# Tuning a minibinder against an Elusimicrobiota endonuclease I

A tyrosine on a loop of endonuclease I, from an Elusimicrobiota bacterium, marked the site for this 68-residue helical minibinder. The target sequence may cover just one domain of the protein.

Target: MPKNMGGYDYLKAKKFMFSKADNTGCGGRPGVVAFYSQVCVAGNSEYGADYGERGDLNGDGYSDNSMNAEHIWPQGYFNSAYPMKADLHHLAPTFLTPNGMRGSYPFGMAGDAVYATSAGSILSTDGEFEPADAVKGNVARAMLYFVTRYHDRNIDDGMDYREFWTERISMFLRWNRQDPPDAAERRRNDLIETYQGNRNPYVDDPSLAERVGEAAFSRY

Starting binder: SRRRRREVLLRALRYLADYIDNDDDFEKASKKAKEFLEKIRGLPEYEEVLKKIEEIKERHERKRRARQ

Modelled complex:
Amino acid sequence: MPKNMGGYDYLKAKKFMFSKADNTGCGGRPGVVAFYSQVCVAGNSEYGADYGERGDLNGDGYSDNSMNAEHIWPQGYFNSAYPMKADLHHLAPTFLTPNGMRGSYPFGMAGDAVYATSAGSILSTDGEFEPADAVKGNVARAMLYFVTRYHDRNIDDGMDYREFWTERISMFLRWNRQDPPDAAERRRNDLIETYQGNRNPYVDDPSLAERVGEAAFSRY
Amino acid sequence: SRRRRREVLLRALRYLADYIDNDDDFEKASKKAKEFLEKIRGLPEYEEVLKKIEEIKERHERKRRARQ
Repeated sequence: MPKNMGGYDYLKAKKFMFSKADNTGCGGRPGVVAFYSQVCVAGNSEYGADYGERGDLNGDGYSDNSMNAEHIWPQGYFNSAYPMKADLHHLAPTFLTPNGMRGSYPFGMAGDAVYATSAGSILSTDGEFEPADAVKGNVARAMLYFVTRYHDRNIDDGMDYREFWTERISMFLRWNRQDPPDAAERRRNDLIETYQGNRNPYVDDPSLAERVGEAAFSRY
Repeated sequence: SRRRRREVLLRALRYLADYIDNDDDFEKASKKAKEFLEKIRGLPEYEEVLKKIEEIKERHERKRRARQ
């Protein structure tokens, strides 16, 4: 039996995310960095409710009292089915408002901003969400992983797959090159392996996505 | 690929409405509404959003006065 059935229990996966996989610390104390805001909230809790802003720390004009989990591939597109719903390799801790603003919009390069965090995450008026530069690589590797693992599943329900994924592969490859894995992301990969028994190979080998290439990813 | 702009603006407006409804400081809420409108000035949807913002502010004022 695999040691960990993490792709099976969403609440348990989130607890691991907040207390272990994404608890990378705030200046030597335990804490979680909100993905789209790049704000660190001190704590060692398993619960997103314990990681709130104190005022408008992320500069978006709102103050969120908690974090939740971002599904980098939006869960509505796979009808909240398992194991996709609980796969930590595409989950990230986020404050409520940035997560809600991203919604299910495709990632892109925003030409204008109807919403922005001070870290540079932007929702454009045309419905593209540009993540902060600090996490563009993380987003890219999660998207590449998700399609690699799940392309044979129902992952595009109610969406234009070409617009959402196929037309953006070159952008994700560029983000991966420009924002390679750091120590925190590699540690995250190790921890997730102890939990759910698998790795994101694009984190382990930054050159892998280029070797797979746009043509192969387009077939997924 | 193009997203429906009206849908995006209405989503952002919903977050603003929640802020306006939950903030006791009406002047702060009015400033935030003005900042939102400035971001979208020049878009065809501007007048529709302006009308909705005024409706939200009026509803908030009536609810606030009714609580006193």

That tyrosine, Y105, met V8 and R11 of the binder's first helix. The same helix reached target T125 and D126 through R5, and target Y62, T97, G100 and M101 through Y15. From the second helix, binder K32 and F36 touched target G61 and V114, respectively.

All structures and binding changes here came from a model's assessment of each interface, with nothing measured. Each mutant was built on, and compared with, the best design so far, called the incumbent.

## 1. Position 15

Swapping Y to F at position 15, in the first helix, increased predicted affinity. The ring still lay against target Y62, T97, G100 and M101, and binder K32 gained a hydrogen bond to the backbone of target D60. The tyrosine hydroxyl had shown no hydrogen bond to the target, so removing it may have spared the cost of burying a polar group. F15 was carried forward.

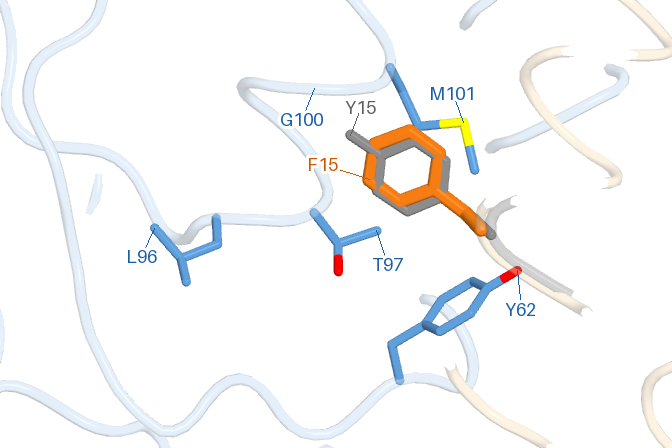
Y to F at binder position 15, with the old side chain gray, the new one orange, and target Y62, L96, T97, G100 and M101 blue. Dashes in these pictures mark polar contacts in a single prediction; the text follows the consensus of the predictions, so the two can differ.

## 2. Position 39

K to L at position 39, in the second helix, was strongly disfavored by the calculation. The lysine had rested against target V114, but the mutant could not be placed reliably on the target. Leucine might seem a natural partner for valine, yet lysine's flexible stem and charged tip apparently suited this spot better.

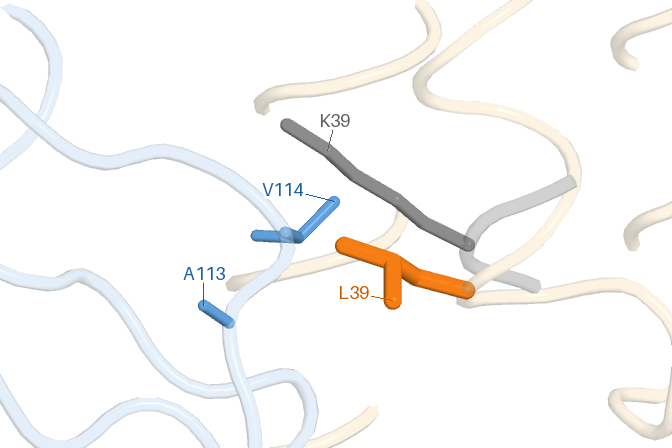
K to L at position 39, overlaid on the earlier design's pose beside target A113 and V114.

## 3. Position 11

Predicted affinity decreased with R to T at position 11. From the first helix, arginine had hydrogen-bonded to target Y105 and the G100 backbone while lying against M101 and Y105. Threonine kept only a hydrogen bond to Y105, probably being too short for the rest. New bonds from the backbone of binder E7 and V8 to Y105 did not compensate.

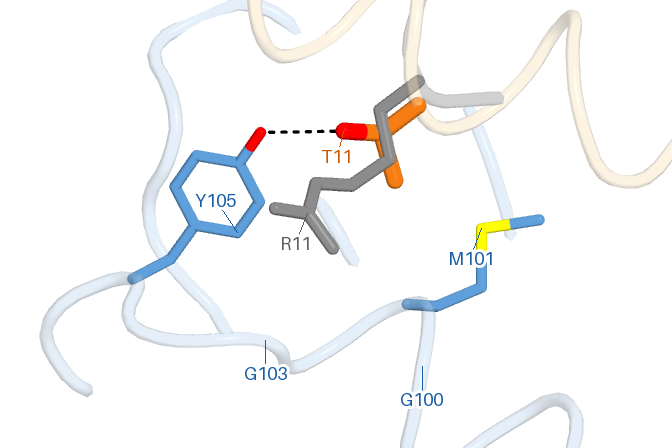
R to T at position 11, with target G100, M101, G103 and Y105.

## 4. Positions 12 and 50

The calculation favored A to V at position 12 combined with L to K at position 50. In the first helix, valine met target M101 and V114 as alanine had, plausibly filling that hydrophobic space better, although binder L16 lost a backbone hydrogen bond to target Y62. Position 50, in the third helix, had no lasting target contact either way. Neither swap could be credited alone, and both entered the incumbent.

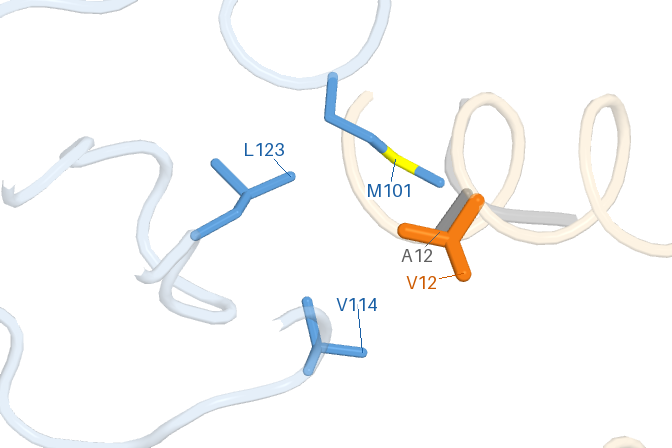
A to V at position 12, with target M101, V114 and L123.

## 5. Position 23

With D to T at position 23, predicted affinity increased. Neither residue at this binder loop position made steady contact with the target, so the contacts did not explain the gain. T23 was kept.

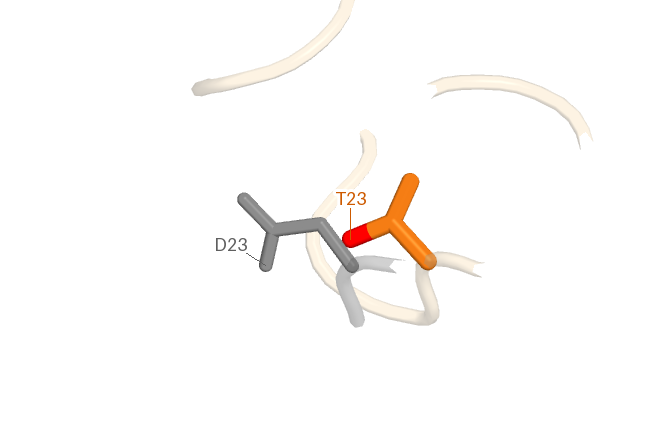
D to T at position 23, with no target residue near enough to be drawn.

## 6. Position 8

V to I at position 8 decreased predicted affinity sharply. Valine in the first helix had nestled against target Y105, L123 and T125. Isoleucine kept those neighbors and also reached D126 and G127. The added contacts may have reflected crowding, with one more carbon than the space could comfortably hold.

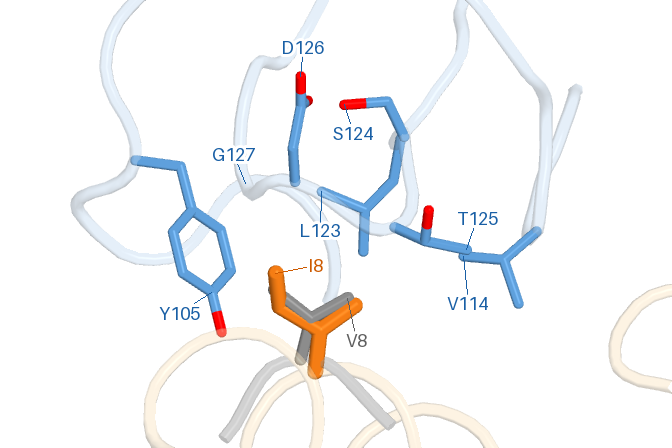
V to I at position 8, with target Y105, V114 and L123 through G127.

## 7. Positions 4 and 19

R to L at position 4, together with Y to L at position 19, was disfavored by the calculation. Both lay in the first helix. R4 had formed a salt bridge with target E163 and touched D126 and G127, whereas leucine retained only G127. L19 sat against target Y62, which the tyrosine had only grazed.

Other contacts shifted too: binder V12 lost target M101, F15 traded target G100 for Y115, K32 moved its hydrogen bond from target G61 to G59, and K28 paired with target D56. Losing the E163 salt bridge was a plausible cost, but the swaps were not separated.

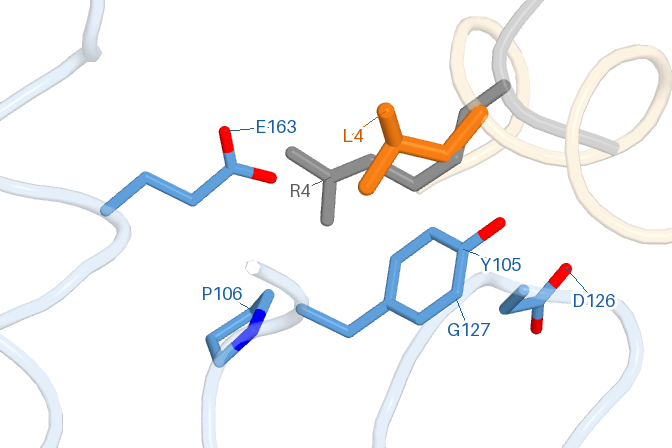
R to L at position 4, with target Y105, P106, D126, G127 and E163.

## 8. Positions 11 and 19

Pairing R to L at position 11 with Y to A at position 19 brought a large decrease in predicted affinity. No dependable bound arrangement emerged. Leucine could not have supplied arginine's hydrogen bonds to target G100 and Y105, and Y19 had only brushed target Y62. That made position 11 the likelier cause, though the alanine may have contributed.

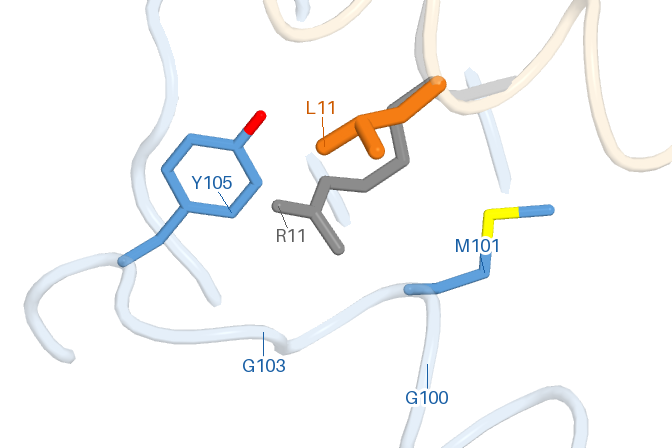
R to L at position 11, overlaid on the earlier design's pose with target G100, M101, G103 and Y105.

## 9. Position 7

The calculation strongly disfavored E to S at position 7, in the first helix. Glutamate had scarcely touched target Y105, while serine hydrogen-bonded to it, and binder K32 gained contacts with target D60 and G61. These gains did not account for the outcome. Serine's weaker tendency to form a helix was one possible reason.

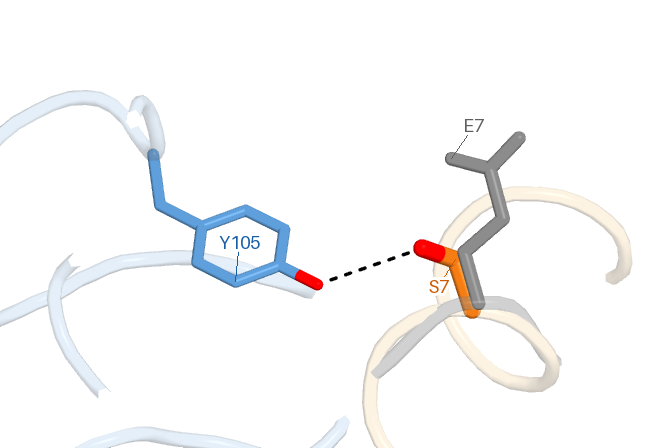
E to S at position 7, beside target Y105.

## 10. Position 11

R to M at position 11 decreased predicted affinity. Methionine preserved the packing against target M101 and Y105 but made neither of arginine's hydrogen bonds. Threonine had kept a hydrogen bond without the packing, so the two results suggested that this position needed both length and a polar tip.

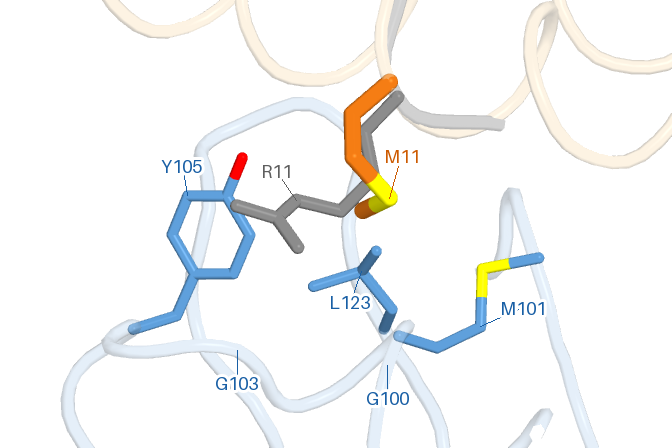
R to M at position 11, with target G100, M101, G103, Y105 and L123.

## 11. Position 26

Predicted affinity was essentially unchanged by F to P at position 26. This residue in the second helix had no persistent target contact before or after. Proline often disrupts helices, but may have been tolerated this close to the preceding loop. The incumbent kept F26.

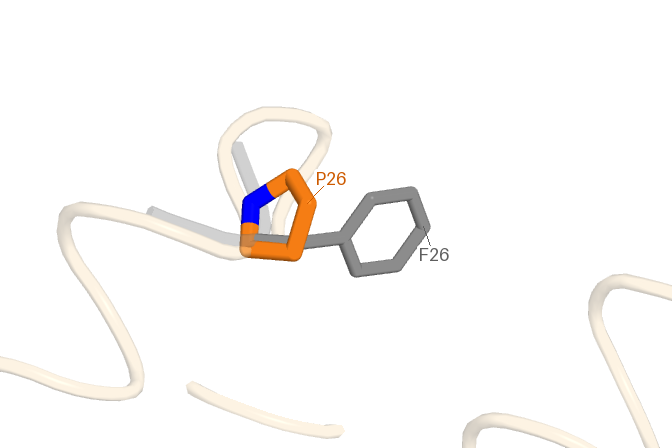
F to P at position 26, with no target residue close enough to appear.

## 12. Position 43

L to K at position 43, in a binder loop, left predicted affinity about level. Lysine lay against target T125 as leucine had and added a salt bridge with target D112. Exposed charge pairs often gain little because water competes for both partners, which may have applied here. L43 stayed.

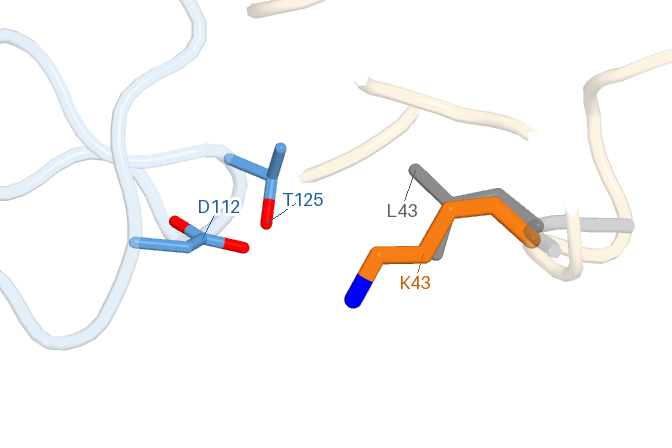
L to K at position 43, with target D112 and T125.

## 13. Positions 4 and 15

R to M at position 4 plus F to W at position 15 was heavily disfavored by the calculation. Methionine touched target Y105 and G127 but gave up D126 and the E163 salt bridge, as leucine had. Tryptophan met the same target residues as phenylalanine (Y62, T97, G100 and M101), though its larger ring may have fitted poorly. Either swap, or both, could have been responsible.

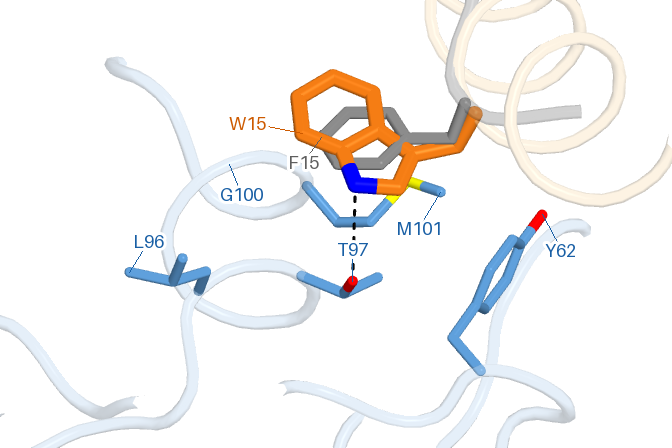
F to W at position 15, with target Y62, L96, T97, G100 and M101.

## 14. Position 12

Predicted affinity decreased steeply with V to S at position 12. Valine had sat firmly against target M101 and V114, whereas serine only skimmed those residues, Y62 and L123. A small polar side chain probably left this hydrophobic patch poorly covered, which agreed with alanine and valine both packing there.

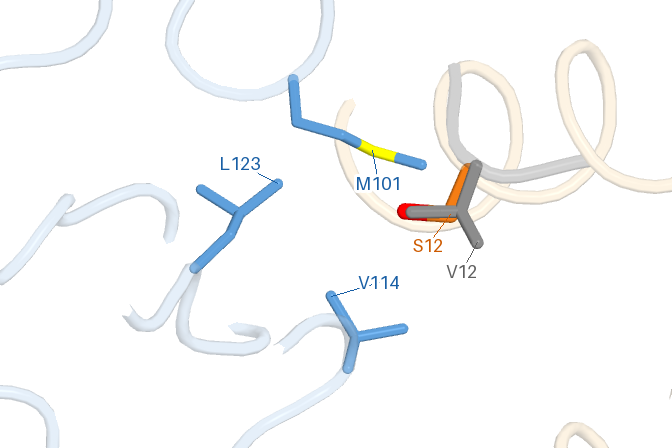
V to S at position 12, with target M101, V114 and L123.

## 15. Position 40

I to M at position 40, in the second helix, produced a large decrease in predicted affinity. Isoleucine had only a marginal contact with target V114, and methionine had no steady one. So small a loss hardly explained the result; isoleucine may have helped hold the binder's own helices in place.

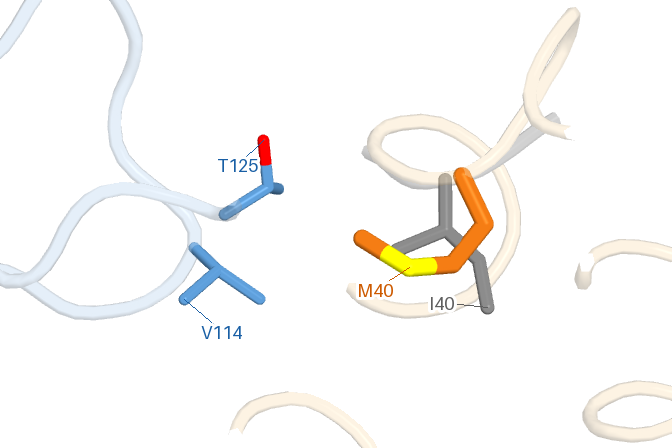
I to M at position 40, with target V114 and T125.

## 16. Position 28

The calculation was about neutral toward K to E at position 28, in the second helix. A faint contact with target G61 disappeared, and binder K32 stopped packing against target Y62. Tolerance of a charge reversal suggested a peripheral position. The incumbent retained K28.

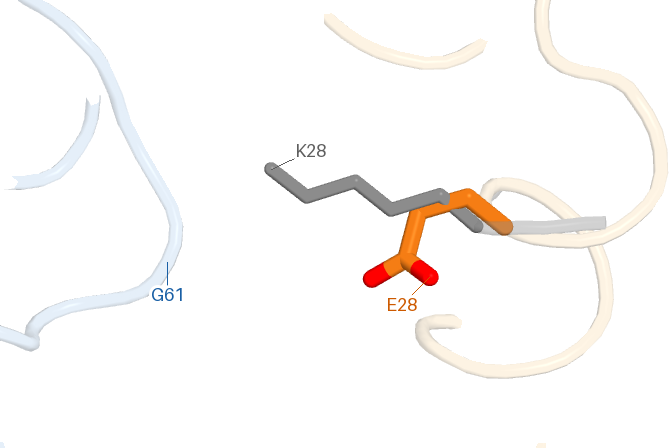
K to E at position 28, near target G61.

## The resulting design

The overall best was mutant 5, carrying F15, V12, K50 and T23. Its predicted affinity was far higher than that of the starting binder, and its interface was modelled with confidence.

Final binder: SRRRRREVLLRVLRFLADYIDNTDDFEKASKKAKEFLEKIRGLPEYEEVKKKIEEIKERHERKRRARQ

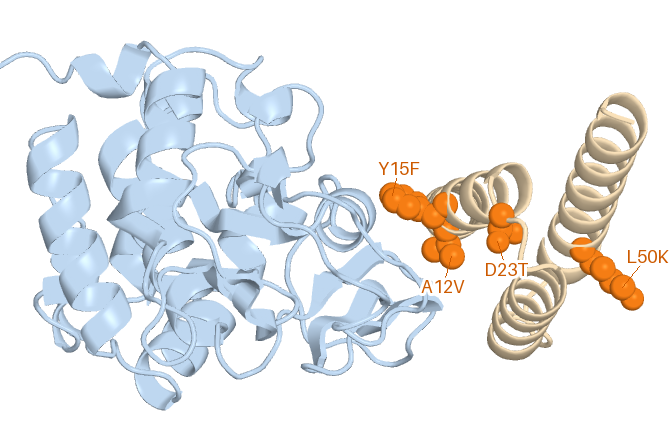
The whole final complex, with the target pale blue, the binder pale orange, and side chains that differ from the start as orange spheres.

## What this target wanted from a binder

The predictions favored a first helix with closely fitted hydrophobic side chains: valine at position 8 against target Y105, L123 and T125, valine at 12 against M101 and V114, and phenylalanine at 15 against Y62, T97, G100 and M101. They preferred arginine at 11, which both packed and hydrogen-bonded to target G100 and Y105. Arginine at 4, paired with target E163, also looked worth keeping, although it was only replaced alongside other swaps.

In the second helix, binder K32 bonded to the target G61 backbone, while F36 and K39 covered target V114. Positions 26, 28 and 43 each tolerated the swap tried.

The calculation argued against extra bulk at 8, a small polar residue at 12, and a short or nonpolar one at 11. It also disfavored the swaps tried at binder E7, K39 and I40, despite their modest contacts. Added contacts alone were a poor guide to predicted affinity.